Fitting a nanobody to the surface of PecS

A protein surface that mixes charged and nonpolar groups poses a double problem: a binder must cover the nonpolar parts without stripping water from charges it cannot pair. The largely helical site considered here, on the HTH-type transcriptional regulator PecS from Enterobacterales, is such a surface. All structures and effects on binding below are computed, not measured.

Target sequence: MARYLEVSDIVQQWRNERPDLDVEPMLVIGTLSRVSLLIDRALDKVFSKYKLSAREFDILATLRRRGAPYAISPSQIVNALMINNSTLTSRLDRLEQAGWLRRMPIEGDRRSVNIQLTDEGFALINRVVEEHVENERDILSPFSEEEKTHLRALLGRVEKHLVNNR

Starting nanobody: QVQLVESGGGLVQAGGSLRLSCAASGSNLRIVLMGWYRQAPGKQRELVAAITSNGIELYADSVKGRFTISRDNAKNTVYLQMNSLKPGDTAVYYCNLDTVRGGRHSSYWGQGTQVTVSS

Backbone model:
């Protein structure tokens, strides 16, 4: 098993080489980045059982959350997931080939299609989302409810700062 | 309204084989996804294998190459052939199926069947 450097090790290396720099922010930002990667890996363990990537799961989940008829346009998927069109097209191709969704022409618009869950895709995403939520509960199990609320508030302040200064 | 009858579990020595079956009772069932989950004591329930109405097979990594899922649409039955069994396969195995009728989805679970693999 490959060992990764801890964030504290990286920060100590910088402190040794540039003792004049205040590198303390790297502890927070580096920890957030590492935790995000670890969470992604933990989430992917569920998705891979169902032959889904995280982005493919996100697409199916977006359709599922929409409500009947579980259909939206590709541009609505792009907006919901903030992914580029080129990767979306290939992911939709794979999901359609697997039988989880289908492309449907929009009446009166030959260049546009809606993306809709199939009955098989609906059944699949329901199974996956149940396991996904349980996995998320486990990932967060070290925290009390108060700690989860506090964490969301702290992250929310960073988010607002970055969005407002865009 | 839909009953699932699971069979084929039991005690088997390591390296042995078992075949689980799960038959759905009921007429006019459109079954779009069938599968098997398992739960060992103290562990979370996990997917073992699933098969779609169009024949796509899904397997947990821990069982790939050893287990084979199949379905008989005429009998509304799903099978799990379990070969090269290991003590780590010991669990209660649950059949699960999803149906569609008039655009309405329903999910049904079996009562579970014990599989015990002795060393």
């Amino acid at each position: 098993m490959a060992r990764y450097l801890e964030v504290s090790d990286i920060v100590q290396q910088w402190r040794n080489e540039r003792p004049d720099l205040d590198v303390e922010p790297m502890l927070v930002i580096g920890t957030l980045s590492r935790v995000s990667l670890l969470i992604d890996r933990a989430l992917d363990k569920v998705f891979s059982k169902y032959k889904l990537s995280a982005r493919e799961f996100d697409i199916l989940a977006t359709l599922r959350r929409r409500g009947a008829p579980y259909a939206i346009s590709p541009s609505q998927i792009v907006n919901a997931l903030m992914i580029n069109n080129s990767t979306l097209t290939s992911r939709l191709d794979r999901l359609e080939q697997a039988g989880w969704l289908r492309r449907m022409p929009i009446e009166g618009d030959r260049r546009s299609v809606n993306i809709q869950l199939t009955d098989e895709g609906f059944a699949l995403i329901n199974r996956v989302v149940e396991e996904h939520v349980e996995n998320e509960r486990d990932i967060l199990s070290p925290f009390s409810e108060e700690e989860k609320t506090h964490l969301r508030a702290l992250l929310g302040r960073v988010e607002k700062h970055l969005v407002n200064n865009r | 309204q839909v009953q699932l009858v699971e069979s084929g579990g039991g005690l088997v020595q390591a390296g042995g084989s078992l075949r689980l079956s799960c038959a759905a009772s009921g007429s006019n069932l459109r079954i779009v996804l069938m599968g098997w989950y398992r739960q060992a004591p103290g562990k979370q329930r996990e997917l073992v294998a699933a098969i779609t109405s169009n024949g796509i097979e899904l397997y947990a990594d821990s069982v790939k190459g050893r287990f084979t899922i199949s379905r008989d649409n005429a009998k509304n039955t799903v099978y799990l052939q379990m070969n090269s069994l290991k003590p780590g396969d010991t669990a209660v195995y649950y059949c699960n199926l999803d149906t569609v009728r008039g655009g309405r989805h329903s999910s049904y679970w079996g009562q579970g069947t014990q599989v015990t693999v002795s060393s």

Residues are numbered sequentially along each chain, not by an antibody scheme. Mutations are always in the nanobody, and each mutant is made from and compared with the working design, the best so far.

The first mutant, T52->D + S53->L + D98->E + V100->P, is far inferior by the score. In the starting CDR2, T52 rests on target W100 and S53 hydrogen-bonds to target E120. In CDR3, D98 forms a salt bridge with target R127 and V100 touches target D119. The mutant cannot be placed reliably on PecS, so no single mutation can be blamed.

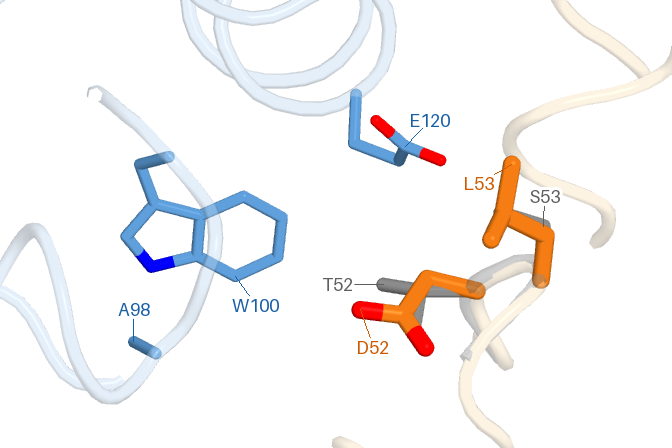
T52->D and S53->L are overlaid on the earlier pose near target A98, W100 and E120, with old side chains gray, new ones orange and target residues blue. Here and below, any dashes link polar atoms that lie close in one sampled model; some don't hold up in repeat predictions, and the text doesn't count them.

V32->Y + M34->G + S53->N + I56->W is also far inferior, and its pose is uncertain. V32 in CDR1 originally fits against target D119 and E120, where tyrosine may be too bulky. Nanobody M34 has no stable target contact, but glycine there could loosen the fold.

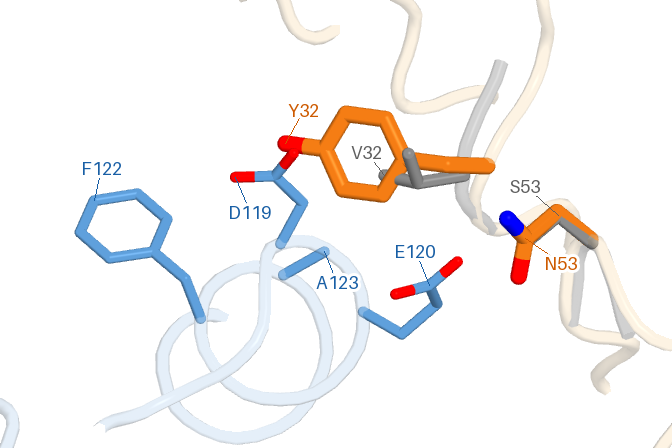
V32->Y and S53->N are overlaid on the earlier pose beside target D119, E120, F122 and A123.

With L33->Q + D98->V, the result is again inferior by a wide margin, and no dependable pose emerges. A polar amide replaces the leucine lying on target A123, and valine cannot pair with the charge of target R127. Either could account for the loss.

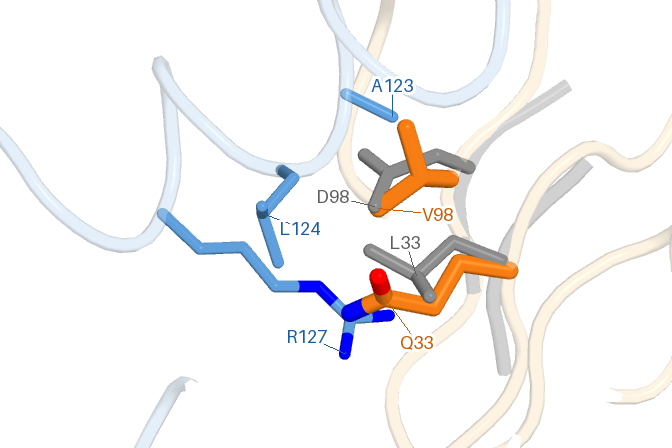
L33->Q and D98->V are overlaid on the earlier pose near target A123, L124 and R127.

G35->S + V100->L is inferior by the score. Nanobody G35 has no steady partner, while V100 lies against target D119. Both side chains grow, but the mutant's placement is unresolved, and the contacts offer no clear explanation.

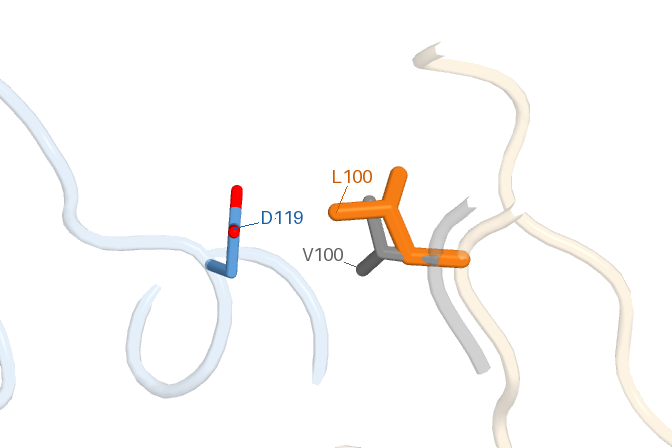
V100->L is shown beside target D119.

The single mutation G103->W proves superior. Glycine at this CDR3 position makes no lasting contact, whereas tryptophan lies against target Y70 and F122. Nearby, nanobody V100 gains target F122, and nanobody H105 trades target D119 for contact with A123 and a hydrogen bond to N126. The indole ring probably helps by covering aromatic surface. This mutant becomes the working design.

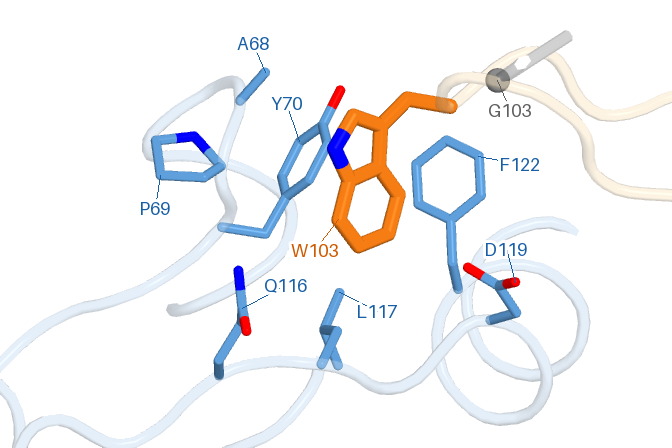
G103->W is shown near target P69, Y70 and F122, with the old nanobody overlaid on the new pose.

V32->Y + L33->N + I56->V + H105->M is far inferior and has no reliable pose. Methionine cannot reproduce the histidine's hydrogen bond to target N126, and asparagine puts a polar group where leucine meets target A123. Their effects cannot be separated from those of the other mutations.

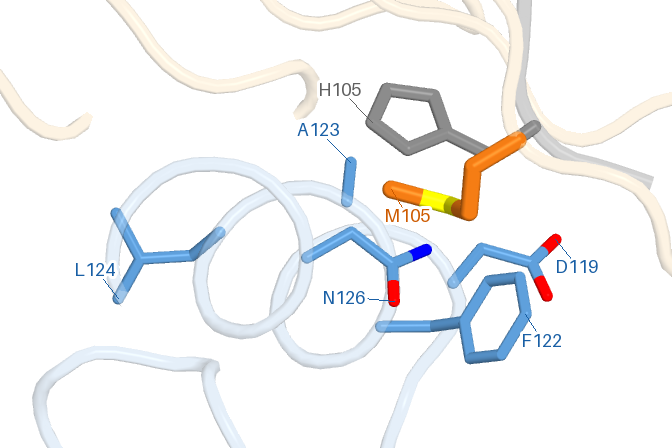
H105->M is overlaid on the earlier pose near target F122, A123 and N126.

By the score, D98->Y alone is far inferior. Tyrosine lies against target A123, N126 and R127, but the salt bridge to R127 disappears, along with some neighboring contacts. Aromatic packing apparently cannot replace a carboxylate opposite this arginine.

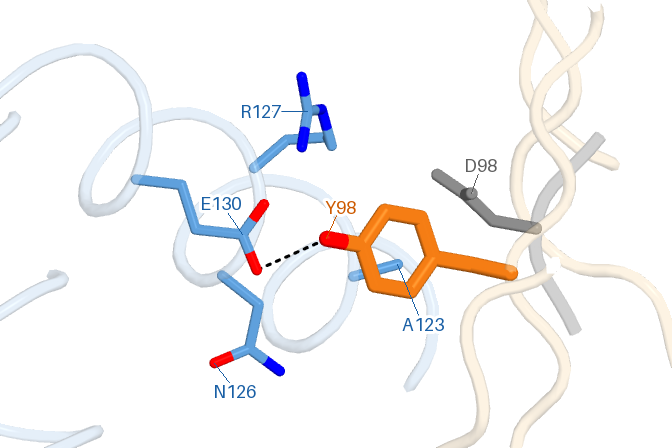
D98->Y is shown with target A123, N126, R127 and E130.

L33->Q + L58->E gives a greatly inferior mutant whose placement is uncertain. The two leucines originally touch target A123 and K51, respectively. Glutamate might seem a natural partner for lysine, but lysine also has a long hydrocarbon stem, and losing nonpolar contact at either position may be costly.

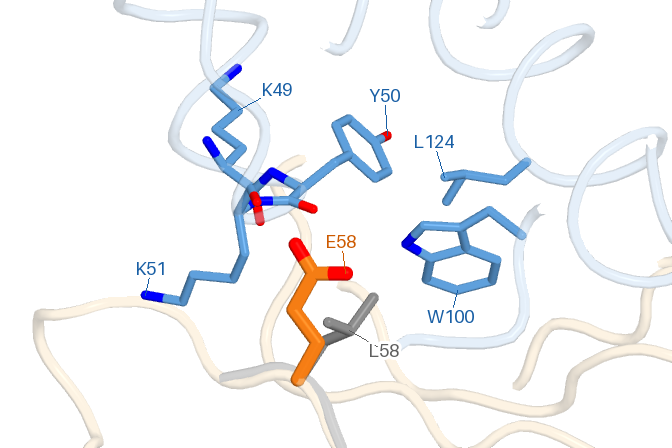
L58->E is overlaid on the earlier pose near target Y50, K51, W100 and L124.

S53->H + N54->W + I56->N + H105->F is likewise far inferior, with no trustworthy pose. It removes the side chains that hydrogen-bond to target E120 and N126 and adds bulk to CDR2, any of which might contribute.

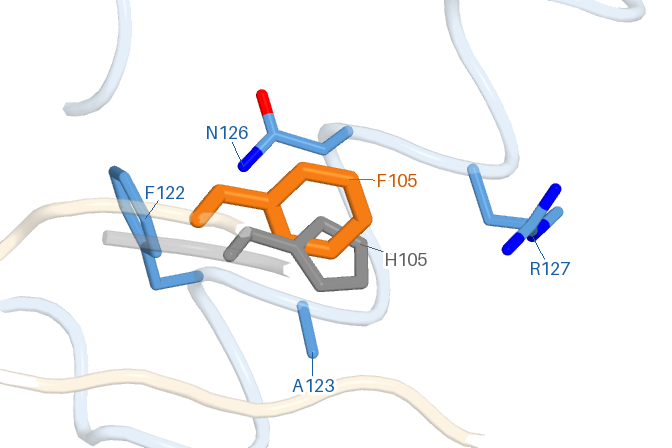
H105->F is shown with target F122, A123, N126 and R127.

L33->I + N96->T is superior by the score. Isoleucine keeps the contact with target A123 and also reaches L124, while nanobody I56 settles against target W100. Threonine gives up the asparagine's hydrogen bond to target R127 and only grazes it. Improved nonpolar packing plausibly outweighs that loss, although neither mutation is tested alone. Both are carried forward.

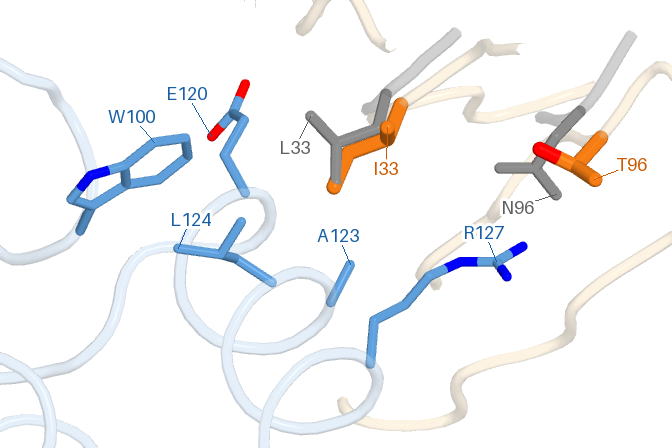
L33->I and N96->T are shown near target A123, L124 and R127.

L58->F + W103->G comes out about level with the working design. Leucine touches target Y50 and K51, and phenylalanine extends this to K49, W100 and L124. Glycine, however, surrenders the tryptophan's packing against target P69, Y70 and F122. A gain and a loss may be cancelling, and the working design stays unchanged.

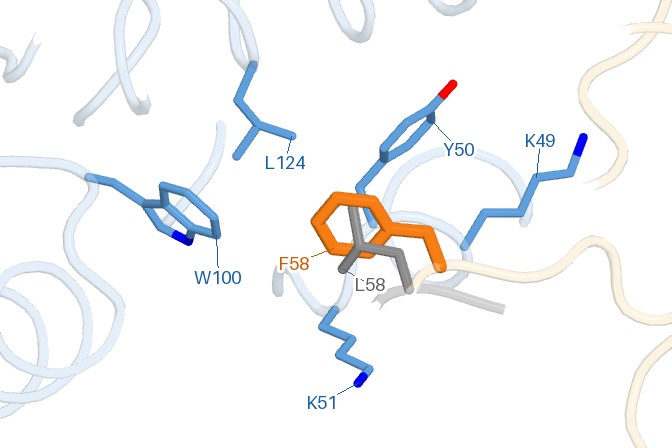
L58->F is shown among target K49, Y50, K51, W100 and L124.

The combination V32->I + T52->V + L58->F + T96->N is superior. Phenylalanine again reaches target W100 and L124, this time with nanobody W103 retained. The new I32 adds target A123, V52 touches target E120 as well as W100, and N96 restores the hydrogen bond to target R127. Nanobody N54 also gains a hydrogen bond to the backbone of target A98, while H105 loses its bond to target N126. The credit belongs to the set, and all four mutations enter the working design.

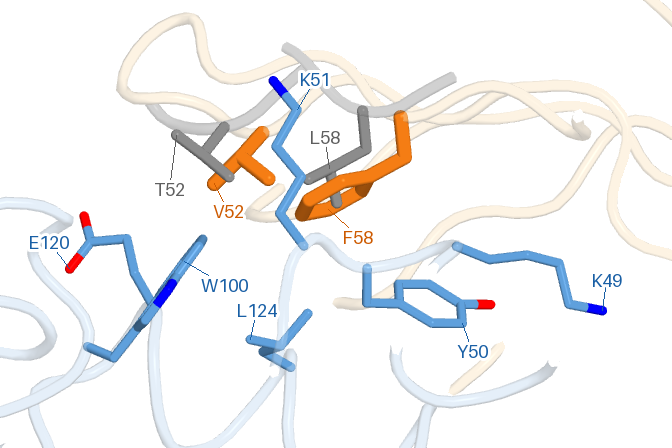
L58->F and T52->V are shown near target Y50, K51, W100, E120 and L124.

I33->L + F58->L is far inferior by the score. Both positions lose target L124, and position 58 also loses target W100. Nanobody H105 regains its hydrogen bond to target N126, evidently without compensating. All the exchanged side chains are nonpolar, which suggests that shape and reach matter at one or both positions.

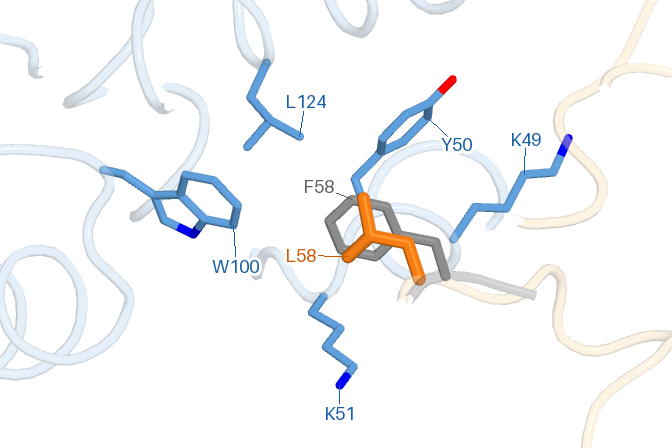
F58->L is shown among target K49, Y50, K51, W100 and L124.

I56->W + N96->Q is roughly equivalent to the working design and is not kept. Tryptophan retains target A98 and W100, adds K51 and hydrogen-bonds to the A98 backbone, while glutamine preserves the bond to target R127. Losses elsewhere may offset the gains: nanobody I33 leaves target L124, and framework Y37 loses its bond to target Y50 and its packing against E131.

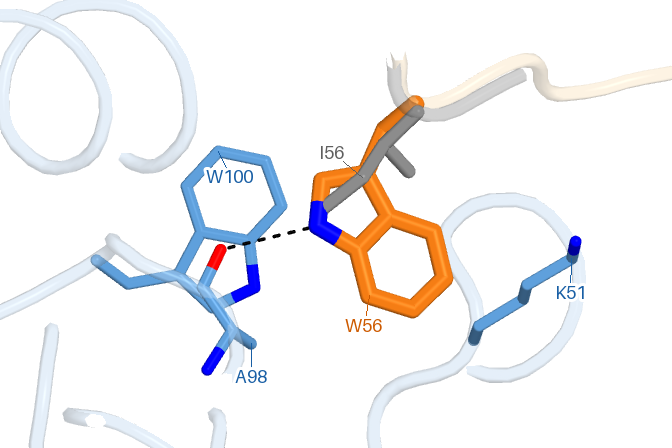
I56->W is shown with target K51, A98 and W100.

On its own, N54->M is far inferior. Methionine lies against target G99, W100 and E120 but cannot donate the asparagine's hydrogen bond to the A98 backbone. Nanobody I33 and I56 also lose target L124 and A98, respectively. The small polar side chain probably helps hold CDR2 in place.

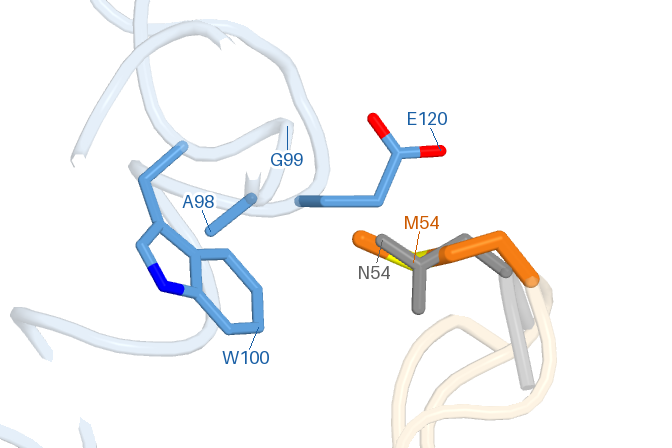
N54->M is shown with target A98, G99, W100 and E120.

The best design overall therefore carries V32->I + L33->I + T52->V + L58->F + G103->W. It is far superior to the start by the score, and its interface is predicted with confidence.

Final sequence: QVQLVESGGGLVQAGGSLRLSCAASGSNLRIIIMGWYRQAPGKQRELVAAIVSNGIEFYADSVKGRFTISRDNAKNTVYLQMNSLKPGDTAVYYCNLDTVRGWRHSSYWGQGTQVTVSS

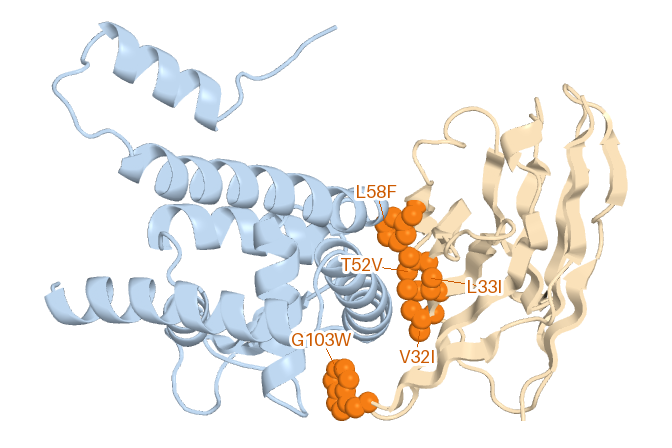
The final complex shows PecS in pale blue and the nanobody in pale orange, with side chains that differ from the start as orange spheres.

The predictions favor well-fitted nonpolar side chains at the center of this site: branched I32 and I33 over the target helix around A123, and V52, I56 and aromatic F58 around target W100. Evidence for these comes from combined mutations. Single mutations support a large aromatic at nanobody position 103 against target Y70 and F122, aspartate at 98 opposite target R127, and asparagine at 54 for the backbone of target A98. Nanobody R30 adds a salt bridge to target D119, while Y37 and N96 give target R127 further hydrogen bonds, though position 96 appears tolerant.

The predictions disfavor trading the polar partners at nanobody positions 54 and 98 for bulkier, more hydrophobic side chains, even ones that touch more of PecS. Less certainly, they also argue against polar or charged residues at positions 33 and 58.